# Designing a nanobody against a Novosphingobium cystatin domain

The target is a cystatin domain-containing protein from an unclassified Novosphingobium, and the sequence used here may represent just one domain of it. The site of interest is formed largely by β-strands, with contributions from a helix and nearby loops.

Target sequence: MRKVIMAIGLALAPPLTAQSVVGGWSEVPGPALASEVGPAARYAVAHLPKPHGKLKTIVGAERQVVAGMNYRMLLVLSDGKRWRVQVWKKLDGTMQLTHFKRVK

The binder is a nanobody (VHH) of 119 residues, with three variable loops called CDR1, CDR2 and CDR3. Its residues are numbered sequentially along the chain, without an antibody numbering scheme.

Starting binder sequence: QVKLQESGGGLVQPGGSLRLSCASSVPRSILRYMGWYRQAPGKQRELVAGITNRGGTHYADSVKGRFTISRDDAKNTVFLQMNSLTTEDTAVYYCNAWVRRSGEWYDYWGQGTQVTVSS

Predicted complex (target, then binder):
């Protein structure tokens, strides 16, 4: 009997939800980058630490099936800086920036 | 081993033109992006232009309308046509490439080519 639902669930909820990842990462085809990944890329740039440039291009992206979709992508911004970012697009359509790192 | 080889730099008068080339040894099937950056003495390296493997282009505001990035039919050589040059365009120009190989991303840089705009 698993009775530790509400009170203890607060300590486990986000990590356990992320543990529902069952798929590997696959490359998003180049023709689909703007349409499929564009919203997540714009979301990521809007939430990066300032100051930063504007989004200039999505160099490439990968997707992973979770509860929703994870996108990780390589971006070039208008200031020439390059970023690796990861966005979780949840089943309800909302997004969360889960990882970011400036390249070099 | 990925090699990027820039060429076409040199000395030119203000108002003149130059065409830079970047030849890549990367197979086209794994090449995803090529770009031009430049660095003037005492300044940070800055974006000039870039092109994706699908042909989408982008430019820095300072060169828009004067510079054109393009790719030949073989897709292994990228060009930067530079028109209406000014002394502020003087810099070492670097070619950059991003490839996807064995499930990983790698970036590569050329050694650079000097562009000098001077009377």
């Amino acid at each position: 009997m698993r009775k530790v639902i509400m009170a203890i669930g607060l300590a486990l909820a986000p990590p356990l939800t992320a543990q529902s990842v069952v798929g590997g990462w696959s490359e998003v085809p180049g023709p689909a980058l703007a349409s499929e990944v564009g919203p997540a890329a714009r979301y990521a740039v809007a939430h990066l630490p300032k100051p930063h440039g504007k989004l200039k291009t999505i160099v490439g992206a990968e997707r992973q099936v979770v509860a929703g979709m994870n996108y990780r992508m390589l971006l070039v911004l208008s200031d020439g800086k390059r970023w690796r970012v990861q966005v979780w697009k949840k089943l309800d359509g909302t997004m969360q920036l889960t990882h970011f790192k400036r390249v070099k | 081993q990925v090699k990027l080889q820039e060429s076409g730099g040199g000395l030119v008068q203000p108002g003149g033109s130059l065409r830079l080339s970047c030849a890549s040894s990367v197979p086209r099937s794994i090449l995803r992006y090529m770009g031009w950056y430049r660095q003037a003495p005492g300044k940070q390296r800055e974006l000039v232009a870039g092109i994706t493997n699908r042909g989408g282009t982008h430019y820095a505001d300072s060169v828009k309308g004067r510079f054109t990035i393009s790719r030949d039919d073989a897709k292994n050589t990228v060009f930067l046509q530079m028109n209406s040059l000014t002394t502020e365009d003087t810099a070492v120009y670097y070619c950059n490439a991003w490839v996807r190989r064995s499930g990983e991303w790698y970036d590569y840089w050329g050694q650079g080519t000097q562009v000098t705009v001077s009377s």

All structures and effects described here come from computational prediction, and none has been measured. Each variant is made from the best design so far and compared with it. At first this is the starting sequence, which the model cannot place on the target with confidence.

## Positions in CDR3 and CDR1

Carrying W98->E in CDR3, the binder is predicted to be impaired in binding relative to the starting design. A large aromatic side chain gives way to a negatively charged one. Neither design has a reliable pose, so no particular contact can account for the difference.

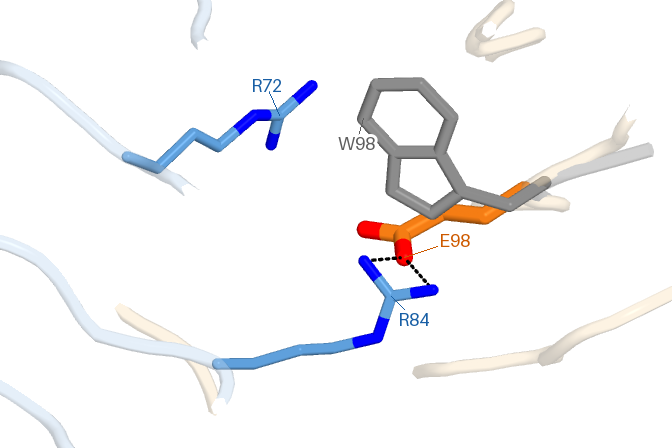
W98->E near target R72 and R84, with the old binder overlaid on the new pose; in the close-ups, the old side chain is gray, the new one orange and target residues blue. The close-ups each come from a single predicted structure, whose polar contacts are dashed; the text goes by what most predictions agree on, which may be fewer bonds.

Applied to the starting design, Y33->G in CDR1 disfavors binding in the model. Glycine removes the side chain and makes the backbone more flexible, but the binder's placement remains too uncertain to say which effect matters.

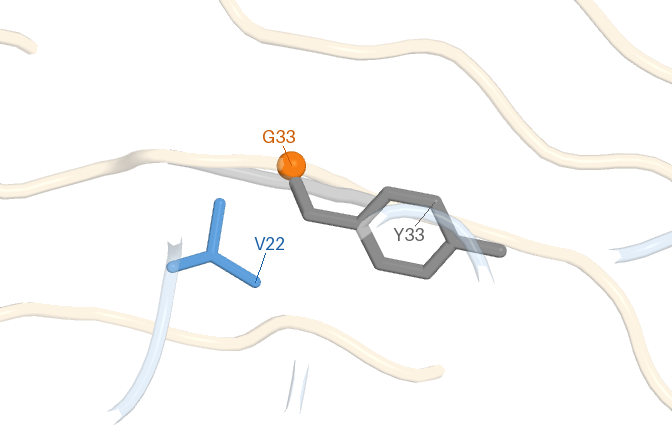
Y33->G near target V22, with the old binder overlaid on the new pose.

The Y33->F variant is predicted to be a worse binder than the starting design. Phenylalanine keeps the ring and loses only the hydroxyl group. Without a dependable pose, this is no evidence that the hydroxyl forms a hydrogen bond with the target.

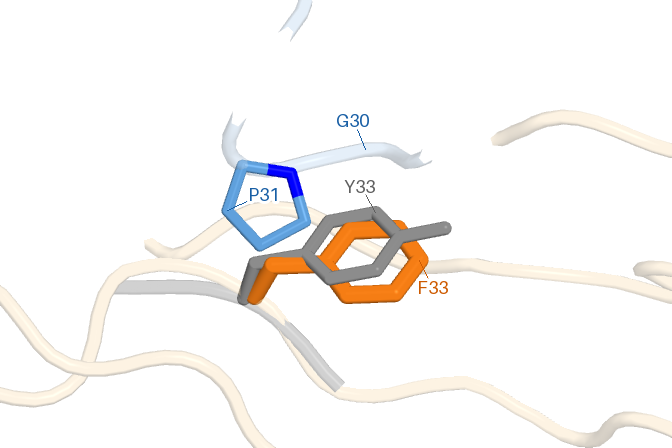
Y33->F near target G30 and P31, with the old binder overlaid on the new pose.

With Y33->R, the binder is expected to bind the target less avidly. A flexible, positively charged side chain replaces the ring, and the model again settles on no clear arrangement of the two proteins.

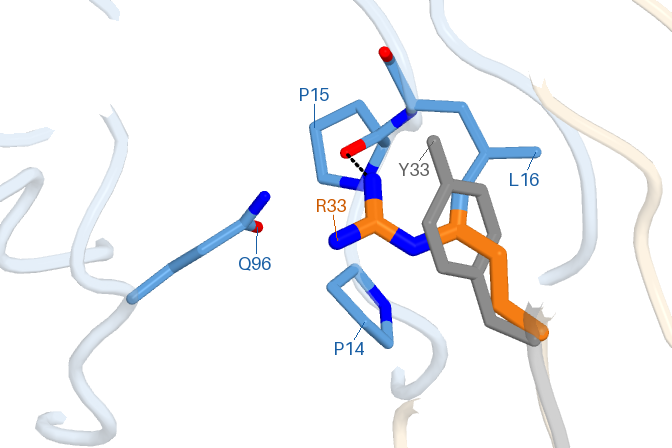
Y33->R near target P14, P15, L16 and Q96, with the old binder overlaid on the new pose.

The substitution Y33->V makes the binder bind worse, according to the prediction. Valine offers a smaller, branched hydrophobic surface, for which no reliable partner on the target emerges.

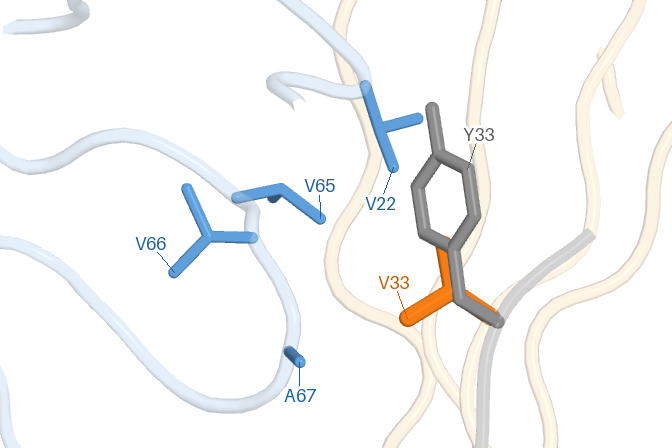
Y33->V near target V22, V65, V66 and A67, with the old binder overlaid on the new pose.

Within CDR1, Y33->T is computed to disfavor binding to the target. Threonine resembles valine in shape and adds a hydroxyl group, but the pose is still unresolved.

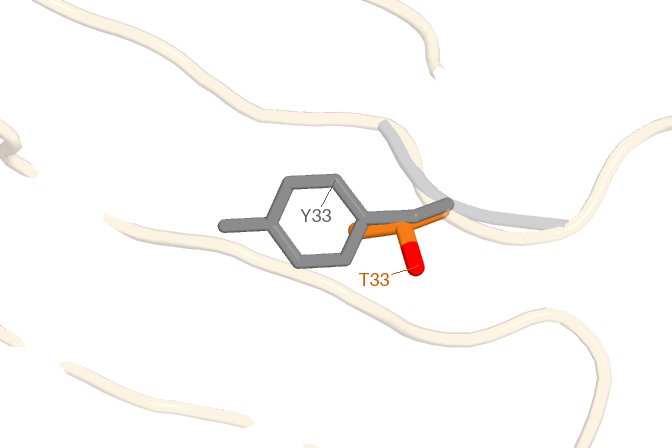
Y33->T, with the old binder overlaid on the new pose and no target residue close enough to be drawn.

Carrying Y33->H, the binder is impaired in predicted binding. Histidine supplies a smaller, more polar ring and also leaves the placement uncertain. Comparisons between such poorly defined complexes deserve little weight, and the starting design remains the best design so far.

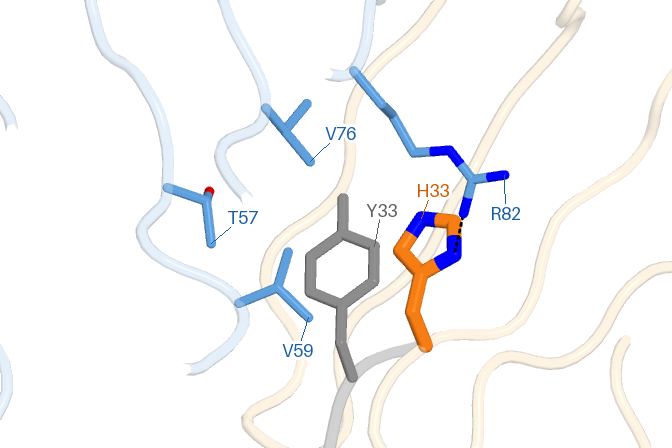
Y33->H with target T57, V59, V76 and R82.

Applied to the starting design, W98->I strongly favors predicted binding. The binder now adopts a well-defined pose, in which its I98 rests against target V59 and L74. These residues form a hydrophobic patch on the strands, a natural partner for isoleucine. Tryptophan is also hydrophobic, so its bulk or shape may have been the obstacle. This variant becomes the best design so far.

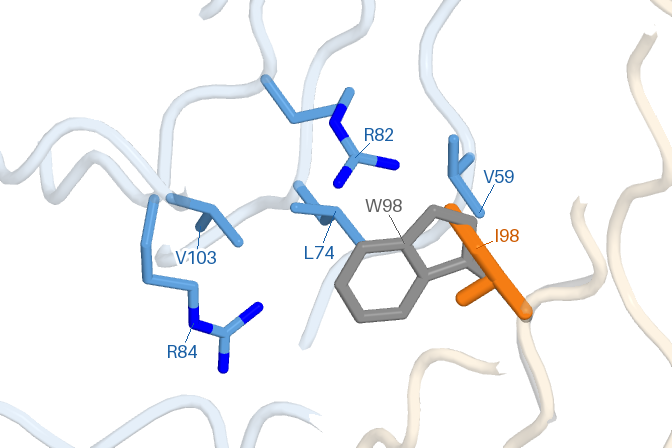
W98->I with target V59, L74, R82, R84 and V103.

The I30->S variant is predicted to be about as good a binder as the best design so far. Neither isoleucine nor serine at this CDR1 position makes a lasting contact with the target, which probably explains why the change in polarity matters so little. The binder keeps I30.

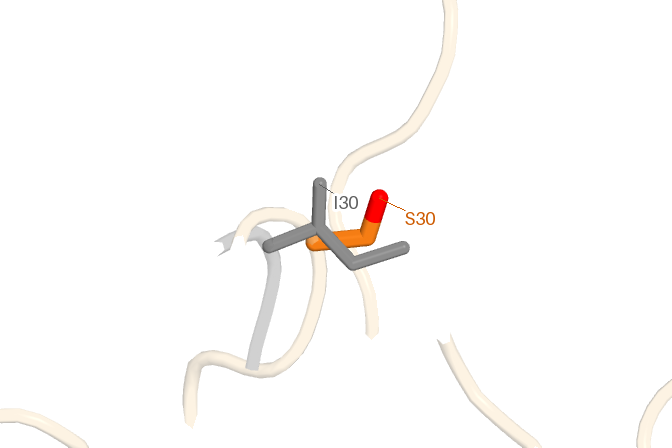
I30->S, with no target residue close enough to be drawn.

## CDR2 and the target surface facing it

With R54->V, the binder is expected to bind the target more avidly. Both the old and the new side chain lie against G30 and P31 in the target's helix. Glycine and proline offer no charged side chain to pair with arginine, so a compact nonpolar residue plausibly covers them at lower cost. The gain comes even though binder W105 loses its contact with target V59. V54 joins I98 in the best design so far.

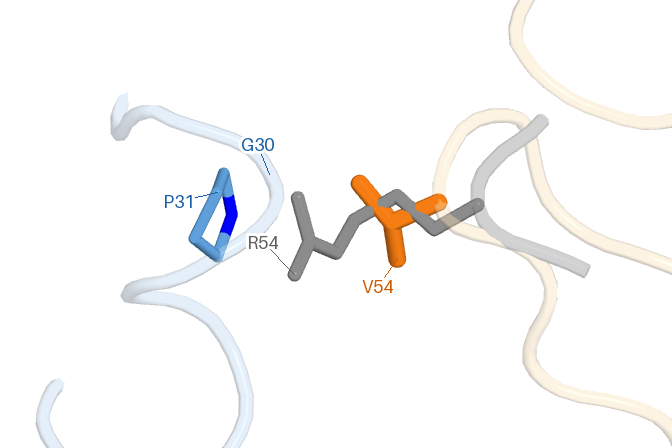
R54->V with target G30 and P31.

The substitution H58->D makes the binder bind worse in the model. Binder H58 lies against target K56 and T57. Aspartate stays in touch with K56 and forms a salt bridge with it, but loses T57; elsewhere, binder W105 regains contact with target V59. An exposed salt bridge often yields little, because both charges must give up some of their surrounding water, and here it apparently cannot replace the broader fit of the ring. H58 stays.

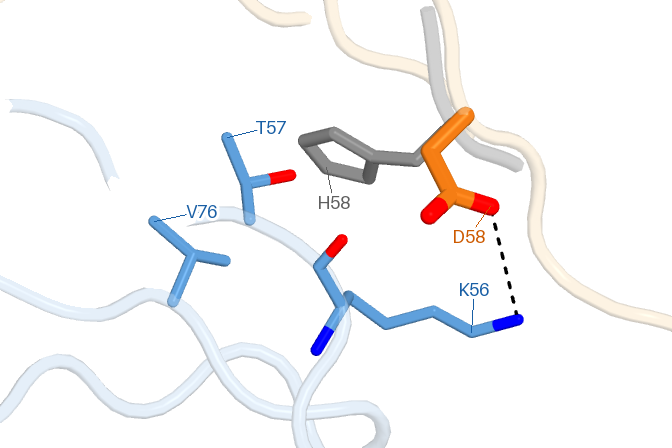
H58->D with target K56, T57 and V76.

Within CDR2, Y59->D has an approximately neutral influence on predicted binding. This binder residue forms a hydrogen bond to target K56 through its backbone, and the bond persists with aspartate. A backbone interaction can survive a very different side chain, which likely explains the tolerance. Y59 is retained.

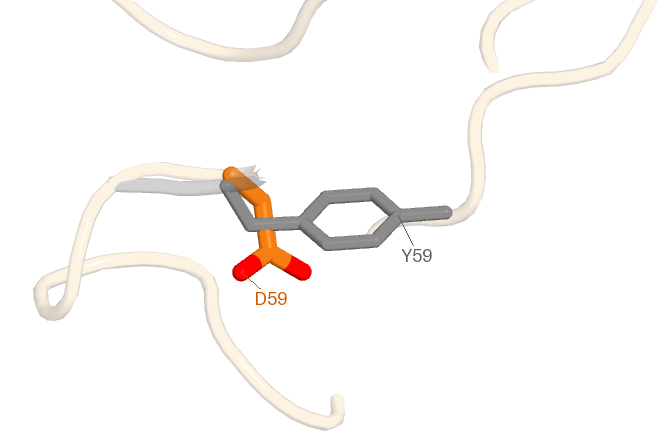
Y59->D, with the old binder overlaid on the new pose and no target residue close enough to be drawn.

Carrying T52->V, the binder is essentially unchanged in predicted binding. Its threonine only grazes target T57 and I58, whereas valine sits more firmly against T57. The two side chains are nearly the same size, and the added packing seems too modest to matter. The binder keeps T52.

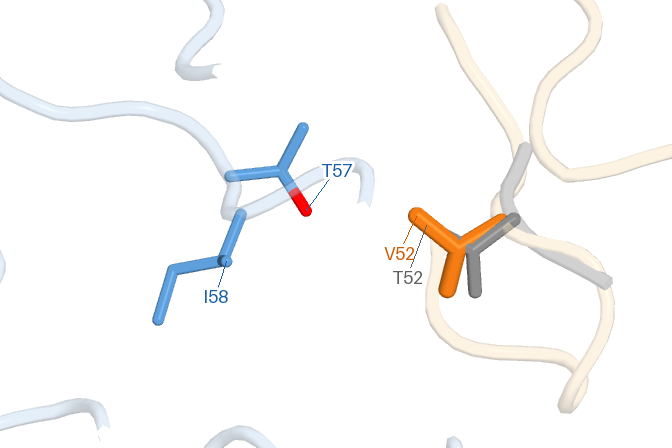
T52->V with target T57 and I58.

## CDR1 and CDR3 against the target's strands

Applied to the best design so far, which now carries V54 and I98, Y33->R strongly disfavors binding in the model. This time there is a defined interface from which to reason. Binder Y33 covers target T57, V59 and V76, and with arginine the model can no longer place the binder reliably. The likely cause is that a charged group replaces a flat ring on a largely nonpolar surface. Y33 is retained.

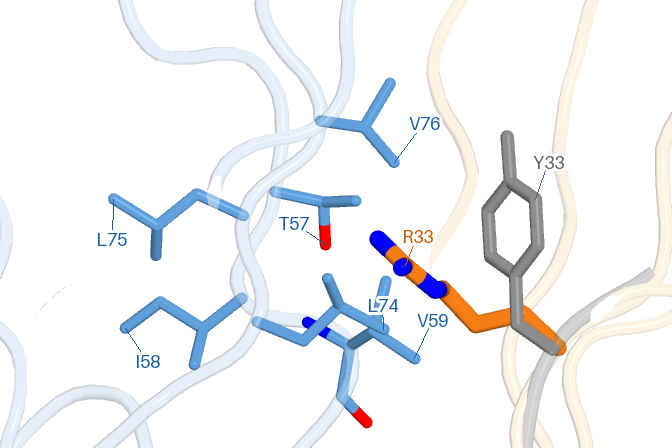
Y33->R with target T57, I58, V59, L74, L75 and V76, the variant being overlaid on the earlier design's pose.

The I98->F variant is predicted to be a better binder than the best design so far. Phenylalanine preserves the contacts with target V59 and L74 and extends to target V4, R82 and V103. Binder W105 also recovers its contact with target V59 and gains a hydrogen bond to target E62. The phenyl ring appears to fill the space more completely than isoleucine while avoiding the greater bulk of the original tryptophan. F98 is carried forward with V54.

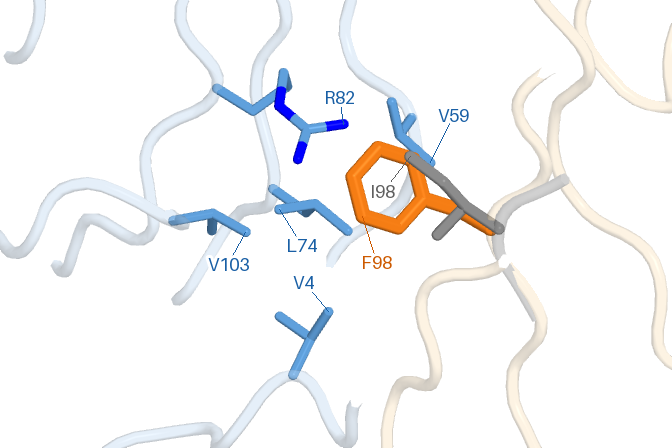
I98->F with target V4, V59, L74, R82 and V103.

With R100->S, the binder is expected to bind the target far less avidly. Binder R100, in CDR3, lies against target E27 and E62 and forms salt bridges with them. Serine is short and uncharged, and holds no steady contact. The effect spreads: binder Y33 loses target T57, and binder W105 loses both its packing against target V59 and its hydrogen bond to target E62. The arginine therefore seems to steady the surrounding interface as well as match its charge, and it is kept.

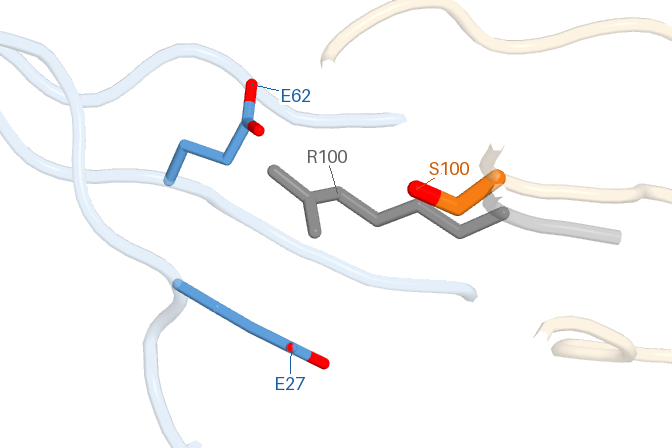
R100->S with target E27 and E62.

The substitution E104->I makes the binder bind worse, as modelled. Binder E104, also in CDR3, rests against target K3 and forms a salt bridge with it. Isoleucine cannot pair with the lysine's charge and makes no persistent contact in its place. Added hydrophobicity evidently brings little without a surface to cover, and E104 stays.

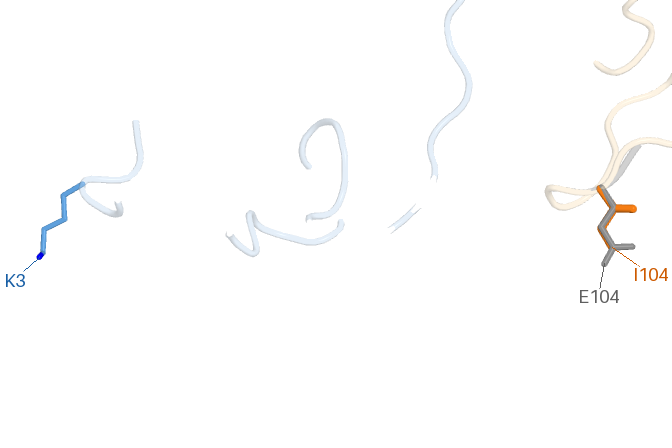
E104->I with target K3.

Within CDR3, F98->E is computed to disfavor binding to the target strongly. The ring that contacts target V4, V59, L74, R82 and V103 gives way to a carboxylate, and the pose becomes unreliable. Although target R82 is a possible charge partner, the surroundings are mostly hydrophobic, and burying an acid there is probably too costly. F98 is retained.

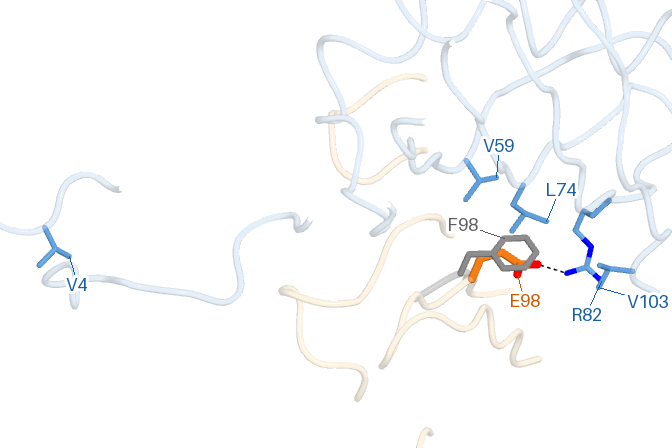
F98->E with target V4, V59, L74, R82 and V103.

Carrying E104->H, the binder is predicted to be impaired in binding relative to the best design so far. Histidine is polar but has no negative charge, and it loses both the salt bridge and the packing with target K3. Together with the isoleucine result, this suggests that the position depends on its acidic group. The binder keeps E104.

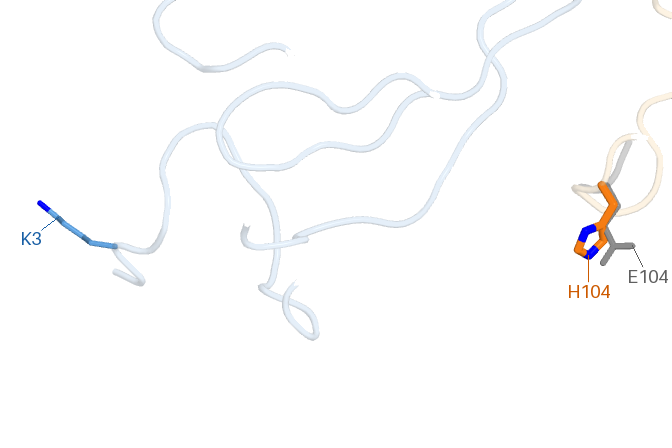
E104->H with target K3.

## The interface as a whole

The best design overall differs from the start by R54->V and W98->F, the latter reached by way of isoleucine. It is predicted to bind far better than the starting design, and its interface is modelled with confidence.

Final binder sequence: QVKLQESGGGLVQPGGSLRLSCASSVPRSILRYMGWYRQAPGKQRELVAGITNVGGTHYADSVKGRFTISRDDAKNTVFLQMNSLTTEDTAVYYCNAFVRRSGEWYDYWGQGTQVTVSS

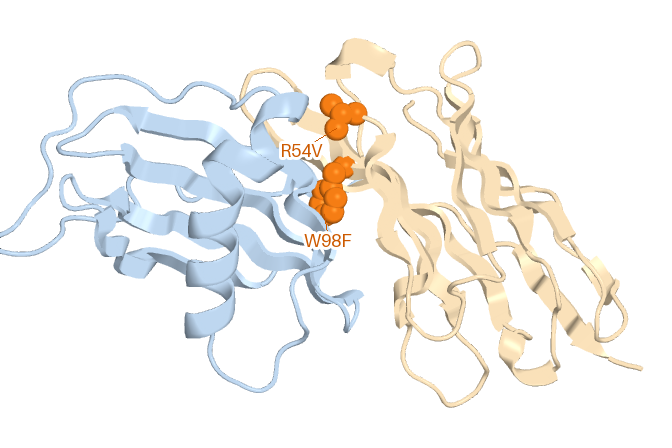
The final complex, with the target in pale blue, the binder in pale orange and the side chains that differ from the start as orange spheres.

Several modelled contacts involve binder positions that are never varied here, so their individual importance is unknown. In CDR3, binder W105 and D107 form backbone-to-backbone hydrogen bonds with target V4 and R2, respectively, while binder Y106 and Y108 lie against target K3 and M1. Target R82 forms a salt bridge with binder D107 and a hydrogen bond with binder N96, and target E27 pairs with binder R32. From the framework, binder Y37 hydrogen-bonds to the backbone of target G80, and binder L47 touches target V76. Binder K64 lies close to the like charge of target K56, a possible liability.

The predictions favor a binder that covers the hydrophobic patch around target V59, L74 and V76 and complements the charges around it. Binder position 98 calls for a nonpolar side chain of suitable size, with phenylalanine preferred to isoleucine and isoleucine to tryptophan, alongside tyrosine at position 33. The binder's R100 supplies a long, positive side chain for target E27 and E62, and its E104 supplies a negative one for target K3. In CDR2, the model prefers compact, nonpolar valine at position 54 and the histidine ring at position 58, while positions 30 in CDR1 and 52 and 59 in CDR2 tolerate the substitutions tried. The predictions argue against placing a charge on the hydrophobic patch from binder position 33 or 98, removing the charge at 100 or 104, and trading the packing of H58 for a salt bridge.